# Mutating a minibinder against a bacterial proline-tRNA ligase domain protein

Target, a bacterial proline-tRNA ligase class II C-terminal domain-containing protein: MPERLDAFQAQLLEDAIARREQNSYRGVETIGELAEILDGSGGYVYTGWSGDPAVEERIKEETKGTLRCIPGEEFRSAEAPTKCIGGEGDATMEVVWARAY

Starting minibinder, 87 residues: SKEKRRILRLKKALRKIMKSFIRIQEKNPTITFEELAEKALEENGYSISKLSEEELKYVKTFFLILYNMVAFGKKEDYDVGEKFINA

A model of the two together, with the target as the first chain:
């Protein structure tokens, strides 16, 4: 029983990791790229963000994407983005965008 | 064993931890994932520094699964969290 429970939960983690990896898009720098991903396959889109709510609003209007979280250390991109999505200004953080389903 | 009892107690708390996790994220959309996990545990009487090695592995697995729920926001990701709890 303990081994089956551990194996089942380990399988859930493996499946979650695979789903996440197959649907994560990193190094996305333009709102056009973000829109293409969300209009196509969808997924988790990692970008830099300055923290400016005007950029967040523009992304919502143009792509229907919403800010989901600041990724933890285990999830962040290997290279931190340096520019805010859309190219205006420096990134102060990395964030994840997706459409709520 | 003592370790087995600690894990069973933690398993009984997971649904409350998940509810805290969801509520805290909804109120704080720019919270970091680590802070979110820590706050969800703390609301339910758990401190990362006091968890055993096996408890840490167990809860880390749970939060790694819950990440998809935060990022995708899909019902199927929530259902995976429920499957973990009910196992």
């Amino acid at each position: 029983m303990p081994e089956r429970l551990d194996a089942f939960q380990a399988q859930l983690l493996e499946d979650a990791i695979a789903r996440r990896e197959q649907n994560s898009y990193r190094g996305v720098e333009t709102i056009g790229e973000l829109a293409e991903i969300l209009d196509g396959s969808g997924g988790y889109v990692y970008t830099g963000w300055s923290g400016d709510p005007a950029v967040e609003e523009r992304i919502k209007e143009e792509t229907k994407g919403t800010l989901r979280c600041i990724p933890g250390e285990e999830f962040r991109s290997a290279e931190a983005p340096t520019k805010c999505i859309g190219g205006e200004g420096d990134a102060t953080m990395e964030v994840v965008w997706a459409r709520a389903y | 064993s003592k370790e087995k009892r600690r894990i069973l107690r933690l398993k009984k708390a997971l649904r409350k931890i998940m509810k805290s996790f969801i509520r805290i994220q909804e109120k704080n959309p720019t919270i970091t994932f680590e802070e979110l996990a820590e706050k969800a545990l703390e609301e339910n009487g758990y401190s990362i520094s006091k968890l055993s090695e096996e408890e840490l592995k167990y809860v880390k697995t749970f939060f790694l699964i819950l990440y998809n729920m935060v990022a995708f926001g899909k019902k199927e990701d929530y259902d995976v969290g429920e499957k973990f709890i009910n196992a």

The site combines a helical stretch (target F8, Q9, L12, L13, A16, R19 and R20), strands (target Y46, W49 and L67 to C69) and loops (target Y44 and I70 to F75). All structures and binding effects here are computed, and none has been measured.

Each variant is built on the best design so far, the parent sequence, and compared with it. Residues belong to the binder unless marked as the target's.

## 1. K4R and G73E

With K4R and G73E, the design is expected to be a weaker binder. Position 4, in helix 1, has no lasting contact either way, while loop position 73 loses its faint touch on target R68 and Y101. The binder shifts, and F33 loses its backbone hydrogen bond with target I70. Glutamate may fit the loop poorly, but its effect is not isolated. The starting design stays.

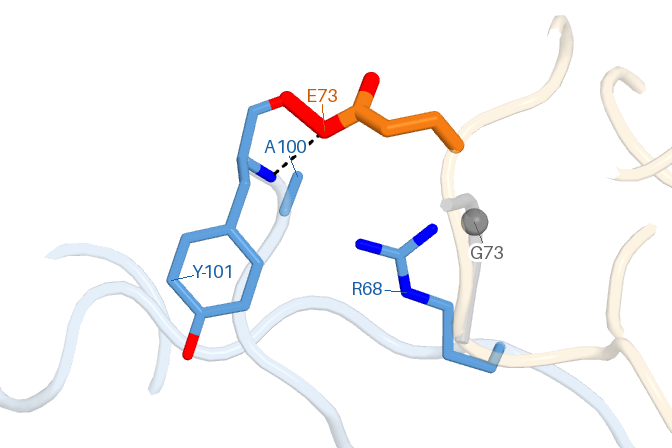
G73E near target R68, A100 and Y101, with the old side chain gray, the new one orange and target residues blue. These views use one predicted model apiece and draw its polar contacts as dashes; some don't hold up in repeat predictions, and the text doesn't count them.

## 2. K4E and I65V

K4E with I65V leaves the design about as likely to bind, by the model. In helix 3, the shorter V65 keeps target L13 but no longer reaches target L12, while E4 settles against target P2. The effects may be small or may cancel. Neither mutation is kept.

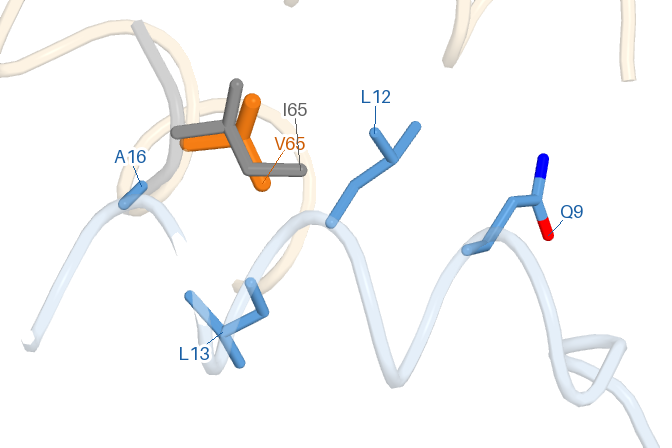
I65V beside target Q9, L12, L13 and A16.

## 3. T30H and T32A

The loop mutations T30H and T32A give an expected stronger binder. H30 retains threonine's packing against target W49 and L67 and adds a hydrogen bond to target E56, whereas A32 only grazes target I70. Histidine's flat, polar ring plausibly suits this mixed patch, although the two effects cannot be separated. Both mutations enter the parent sequence.

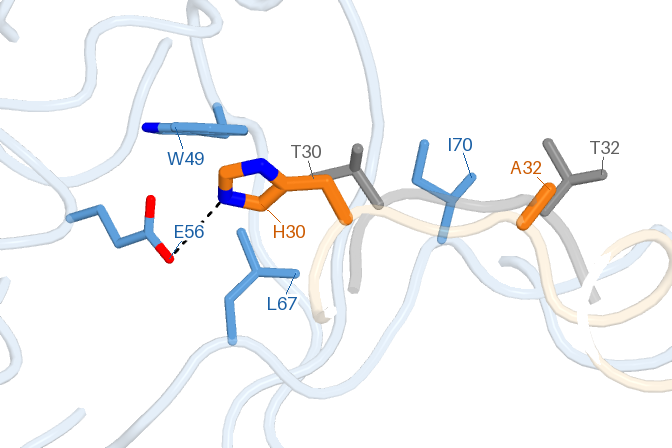
T30H and T32A with target W49, E56, L67 and I70.

## 4. N68H and V80Y

The variant carrying N68H and V80Y is far less likely to bind, by the model. In helix 3, N68 hydrogen-bonds to target R20, Y44 and the A16 backbone; histidine lies against the same area without those bonds. In helix 4, Y80 leaves target L12 for target D15, A16 and R19. Lost polar bonds and added bulk could both contribute, and the pair is dropped.

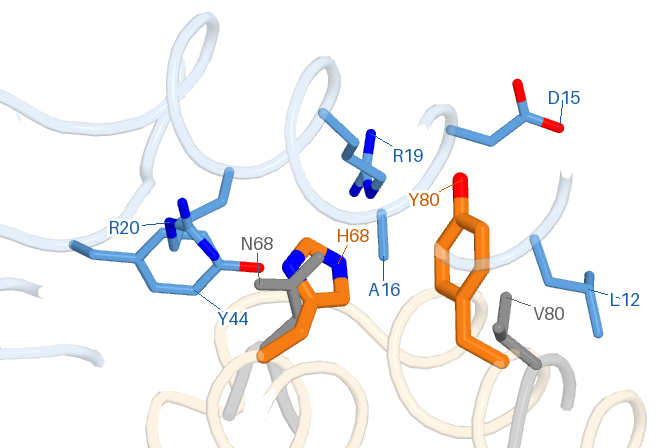
N68H and V80Y among target L12, D15, A16, R19, R20 and Y44.

## 5. Y58E and I65L

Combining Y58E and I65L in helix 3 is expected to make a weaker binder. E58 loses tyrosine's hydrogen bond to target Q9, and L65 keeps target L13 but releases target L12. Variant 2 tolerates that same release, which casts some suspicion on Y58E, though leucine's shape could also matter. The parent sequence stands.

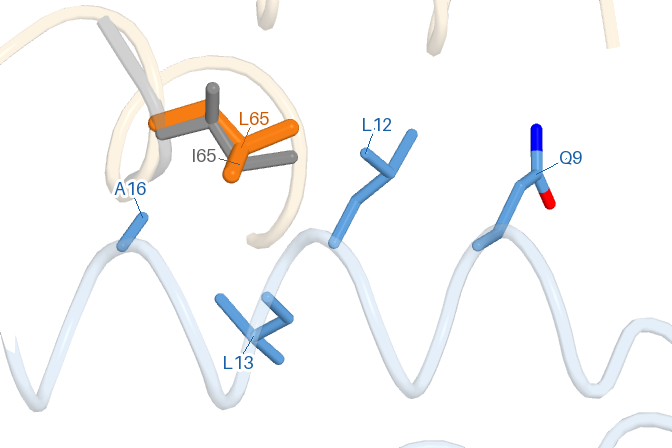
I65L facing target Q9, L12, L13 and A16.

## 6. E76R and F84M

By the model, E76R and F84M in helix 4 make binding less likely. The salt bridge from E76 to target R19 gives way to two neighbouring positive charges, a probable penalty. M84 still rests on target Q9 and L12 but lacks the backbone hydrogen bond to the former. Neither mutation carries forward.

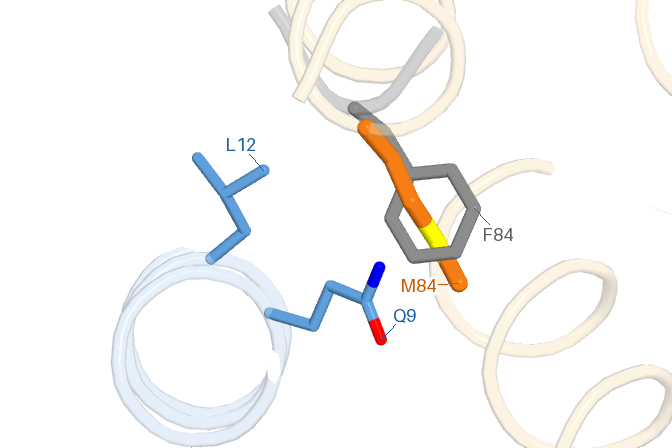
F84M against target Q9 and L12.

## 7. P29A and A71D

P29A together with A71D is expected to give a much weaker binder. Loop position 29 trades a backbone hydrogen bond with target C69 for contact with target L67. In helix 3, D71 stays against target Y44 and gains a salt bridge to target R68, but Y58, L64 and N68 lose hydrogen bonds. A charge may be hard to accommodate where alanine sits, or the loop may need proline's rigidity. Both mutations are discarded.

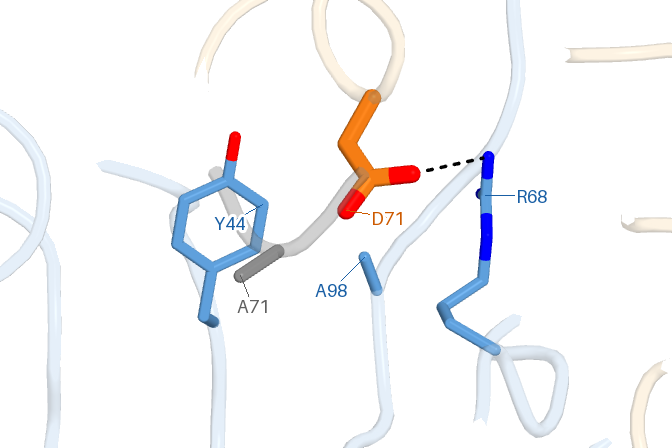
A71D with target Y44, R68 and A98, the old binder overlaid on the new pose.

## 8. Y67Q and V80Q

With Y67Q and V80Q, binding is far less likely in the model. Y67, in helix 3, nestles among target R20, Y44 and F75 and hydrogen-bonds to target Y46; glutamine keeps only target F75. Q80 moves from target L12 to target A16. Both mutations remove hydrophobic surface, which may explain the decline. The parent sequence is retained.

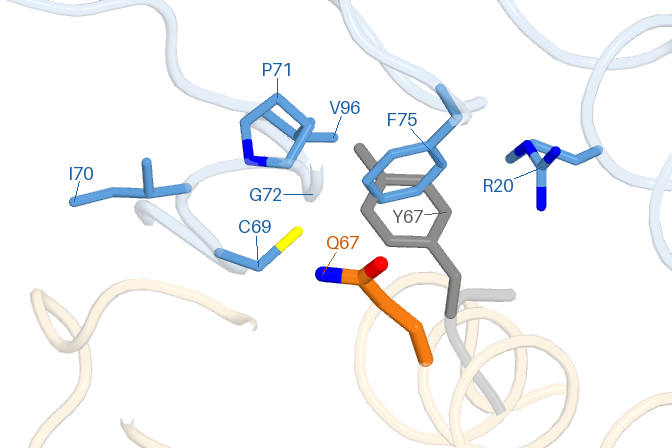
Y67Q amid target R20, C69, P71, F75 and V96.

## 9. I31L and A87D

I31L and A87D make the design more likely to bind, by the model. Loop residue L31 preserves the backbone hydrogen bond with target I70, and neighbouring A32 now packs there too. At the C-terminus, D87 keeps target F8, loses target Q9 and approaches the like-charged target D6. These mixed changes do not clearly explain the gain. Both mutations carry forward.

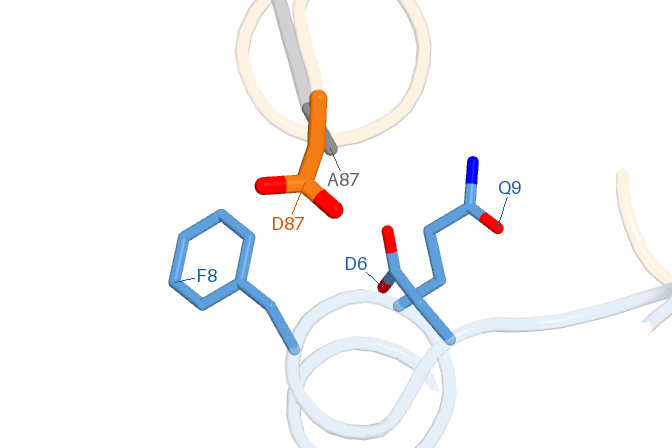
A87D near target D6, F8 and Q9.

## 10. K4W and F84L

The K4W and F84L variant is expected to be a much weaker binder. W4 finds new contacts at target M1 and P2. L84 meets target L12, giving up phenylalanine's contacts with target L5 and Q9, including a backbone hydrogen bond. P29 also loses its bond to target C69. Position 84 may prefer a ring, consistent with variant 6, but tryptophan could be disruptive too. Neither is adopted.

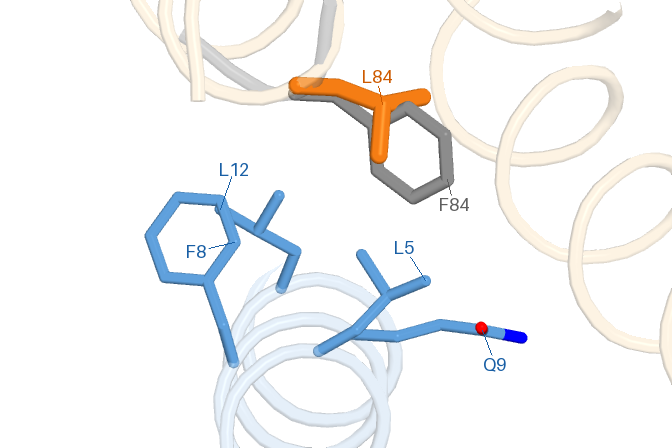
F84L beside target L5, F8, Q9 and L12.

## 11. Y67F and K83F

Y67F plus K83F leaves the design far less likely to bind, by the model. No reliable bound arrangement emerges, so the new contacts are unknown. Phenylalanine lacks the hydroxyl that presumably links Y67 to target Y46, and K83F alters a helix 4 residue lying on target F8 and L12. Either could be responsible, and the parent sequence stays.

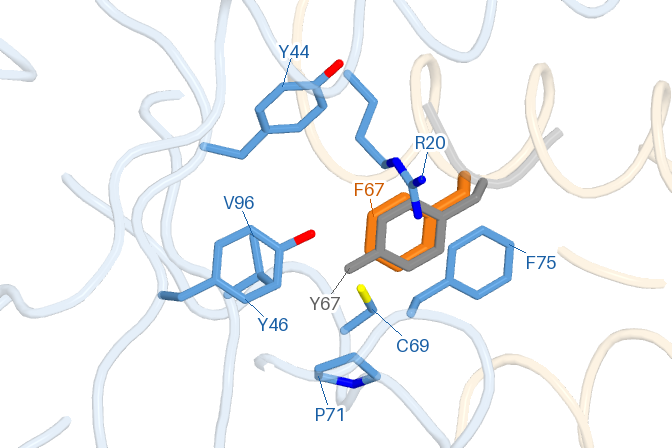
Y67F with target R20, Y44, Y46 and F75.

## 12. F72W

F72W alone yields an expected stronger binder. This loop position keeps target R19, G43 and Y44 and now also reaches target N23 and G42. The larger indole probably covers the surface more fully, outweighing contacts lost by V70 and K75. W72 joins the parent sequence.

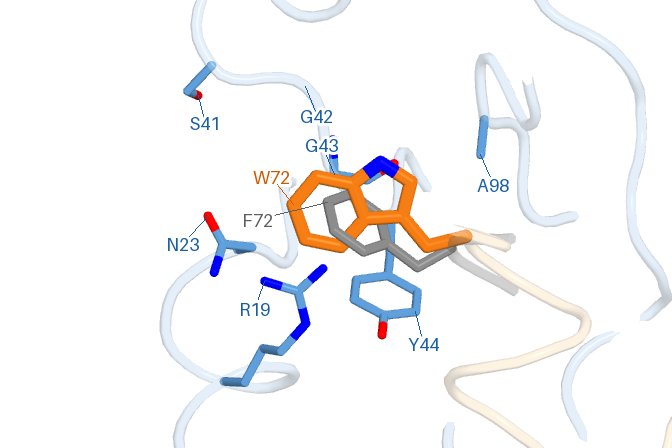
F72W over target R19, N23, G42, G43 and Y44.

## 13. L31N and F33Y

After L31N and F33Y, the binder is expected to be about as strong as before. Both positions keep their backbone hydrogen bonds with target I70, and Y33, in helix 2, adds target C69 to its contact with target F75. Reliance on the main chain may explain this tolerance. The parent sequence is unchanged.

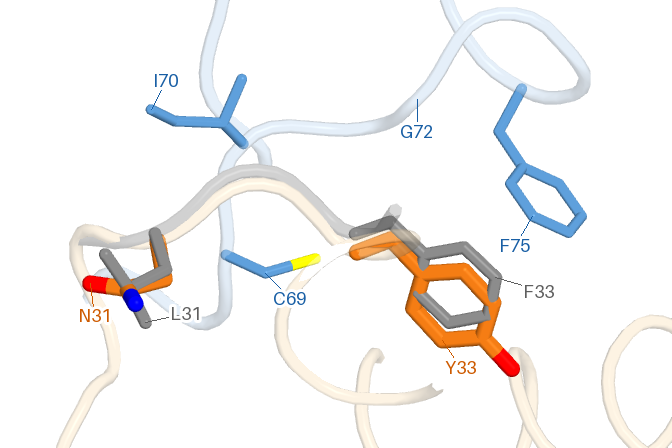
L31N and F33Y along target C69, I70, G72 and F75.

## 14. V70T and W72F

Pairing V70T with W72F makes binding much less likely, according to the model. T70, in helix 3, keeps the backbone hydrogen bond to target R68 and adds packing with target R68 and C69. F72 loses target G42. Undoing variant 12 probably explains part of the drop, and a polar residue at 70 may add to it. Both are set aside.

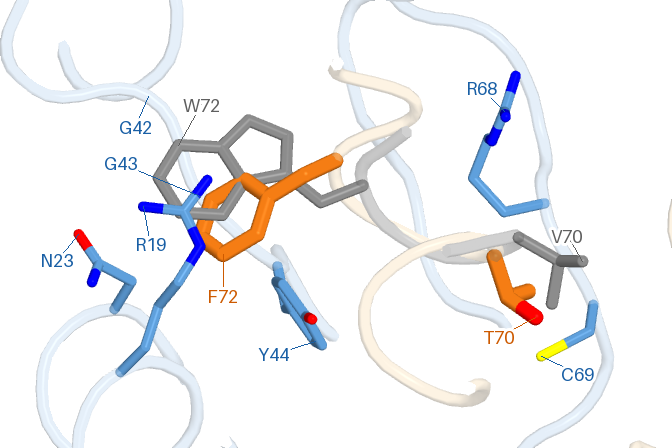
V70T and W72F with target N23, G42, Y44, R68 and C69.

## 15. F21L and G73P

F21L and G73P are expected to produce a stronger binder. Position 21, in helix 1, makes no persistent contact before or after. P73 lies against target R68 and A100, where glycine has no stable contact, and Q25 gains a hydrogen bond to target R68, though N68 loses one to target Y44. Proline may both fill space and stiffen the loop, but L21 could help indirectly. Both are kept.

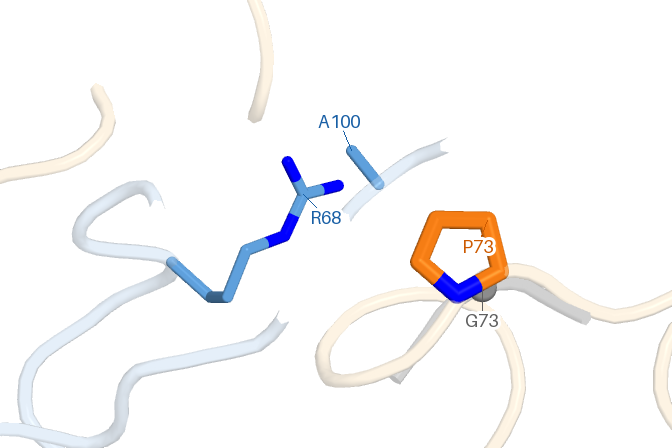
G73P next to target R68 and A100.

## 16. I65V and V70L

The model finds the I65V and V70L variant far less likely to bind. V65 again loses target L12, while L70 keeps the backbone hydrogen bond to target R68. Because I65V is tolerated in variant 2, V70L is the likelier cause, although the contacts do not show why. Neither carries forward.

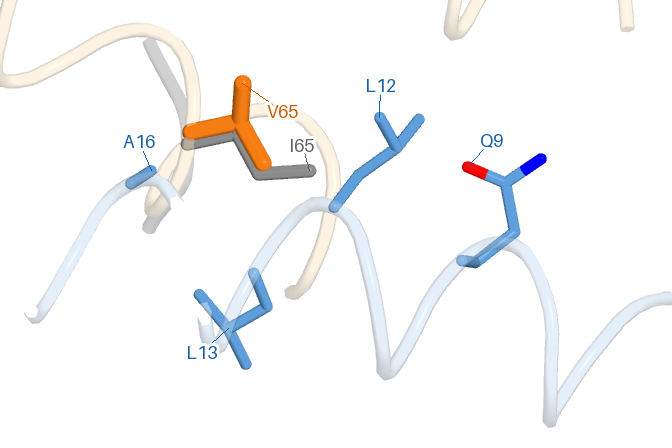
I65V alongside target Q9, L12, L13 and A16.

## 17. D77G

On its own, D77G is expected to make a much weaker binder. The salt bridge from helix 4 position 77 to target R19 disappears, and Q25 and L64 lose hydrogen bonds elsewhere. The missing charge pair is a likely cause, and glycine may also loosen the helix. D77 stays.

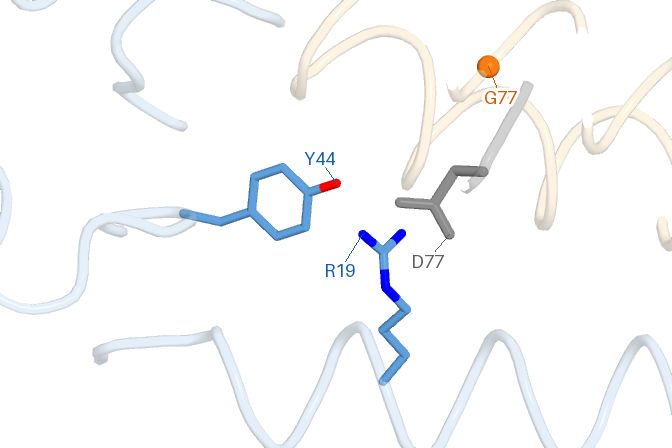
D77G near target R19 and Y44.

## 18. L64F and Y67K

With L64F and Y67K in helix 3, the design is much less likely to bind, by the model. Its placement is too uncertain to assign contacts. In the parent sequence, L64 touches target L13, E74 and F75, and Y67 bonds to target Y46. Phenylalanine may crowd the site, while lysine would remove a ring and put positive charge near target R20. Both are rejected.

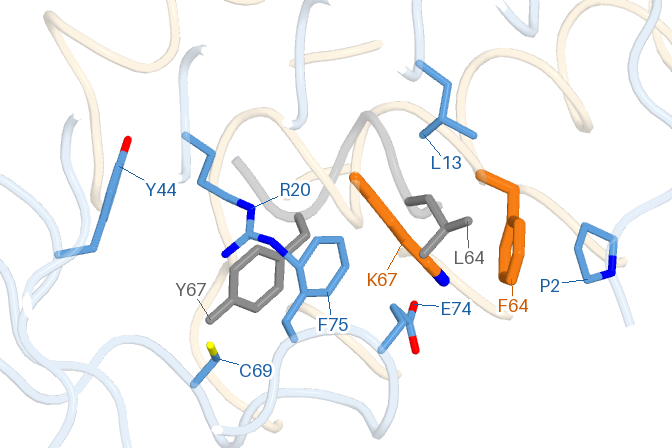
L64F and Y67K among target L13, R20, Y44, E74 and F75.

## The final design

The best design is variant 15, carrying F21L, T30H, I31L, T32A, F72W, G73P and A87D. It is expected to be a far stronger binder than the start, and its interface is predicted with confidence.

Final sequence: SKEKRRILRLKKALRKIMKSLIRIQEKNPHLAFEELAEKALEENGYSISKLSEEELKYVKTFFLILYNMVAWPKKEDYDVGEKFIND

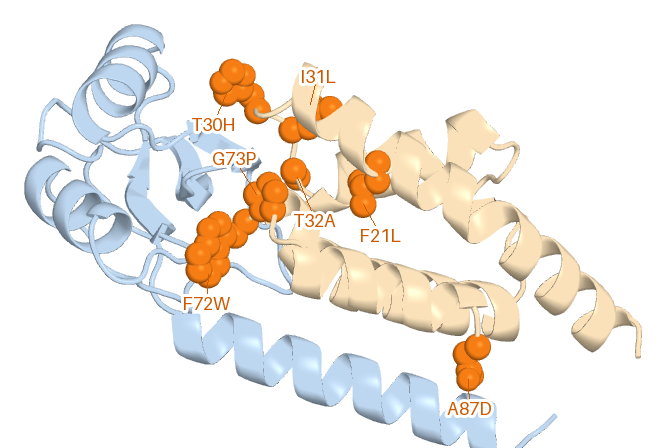
The final complex, with the target pale blue, the binder pale orange and side chains that differ from the start as orange spheres.

## What this target wants from a binder

The clearest predictions come from single mutations. They favor tryptophan over phenylalanine at 72, spread across target N23 and G42 to Y44, and aspartate over glycine at 77, paired with target R19.

The other preferences are inferred from paired mutations. In helix 3, the predictions favor side chains that both pack and hydrogen-bond: Y58 at target Q9, Y67 at target Y46, and N68 at target A16 and R20. They favor compact, nonpolar V70, A71 and P73 around W72. In helix 4, they favor acidic E76 by target R19, V80 on target L12 and aromatic F84 on target Q9. Residues 29, 31 and 33 hold target C69 and I70 through backbone bonds, with some side-chain freedom at 31 and 33, while H30 offers a polar ring to target W49 and E56.

The predictions argue against placing positive charge beside target R19 or R20, replacing Y67 or N68, putting acids at 71 or 73, and making position 70 or 80 larger or more polar.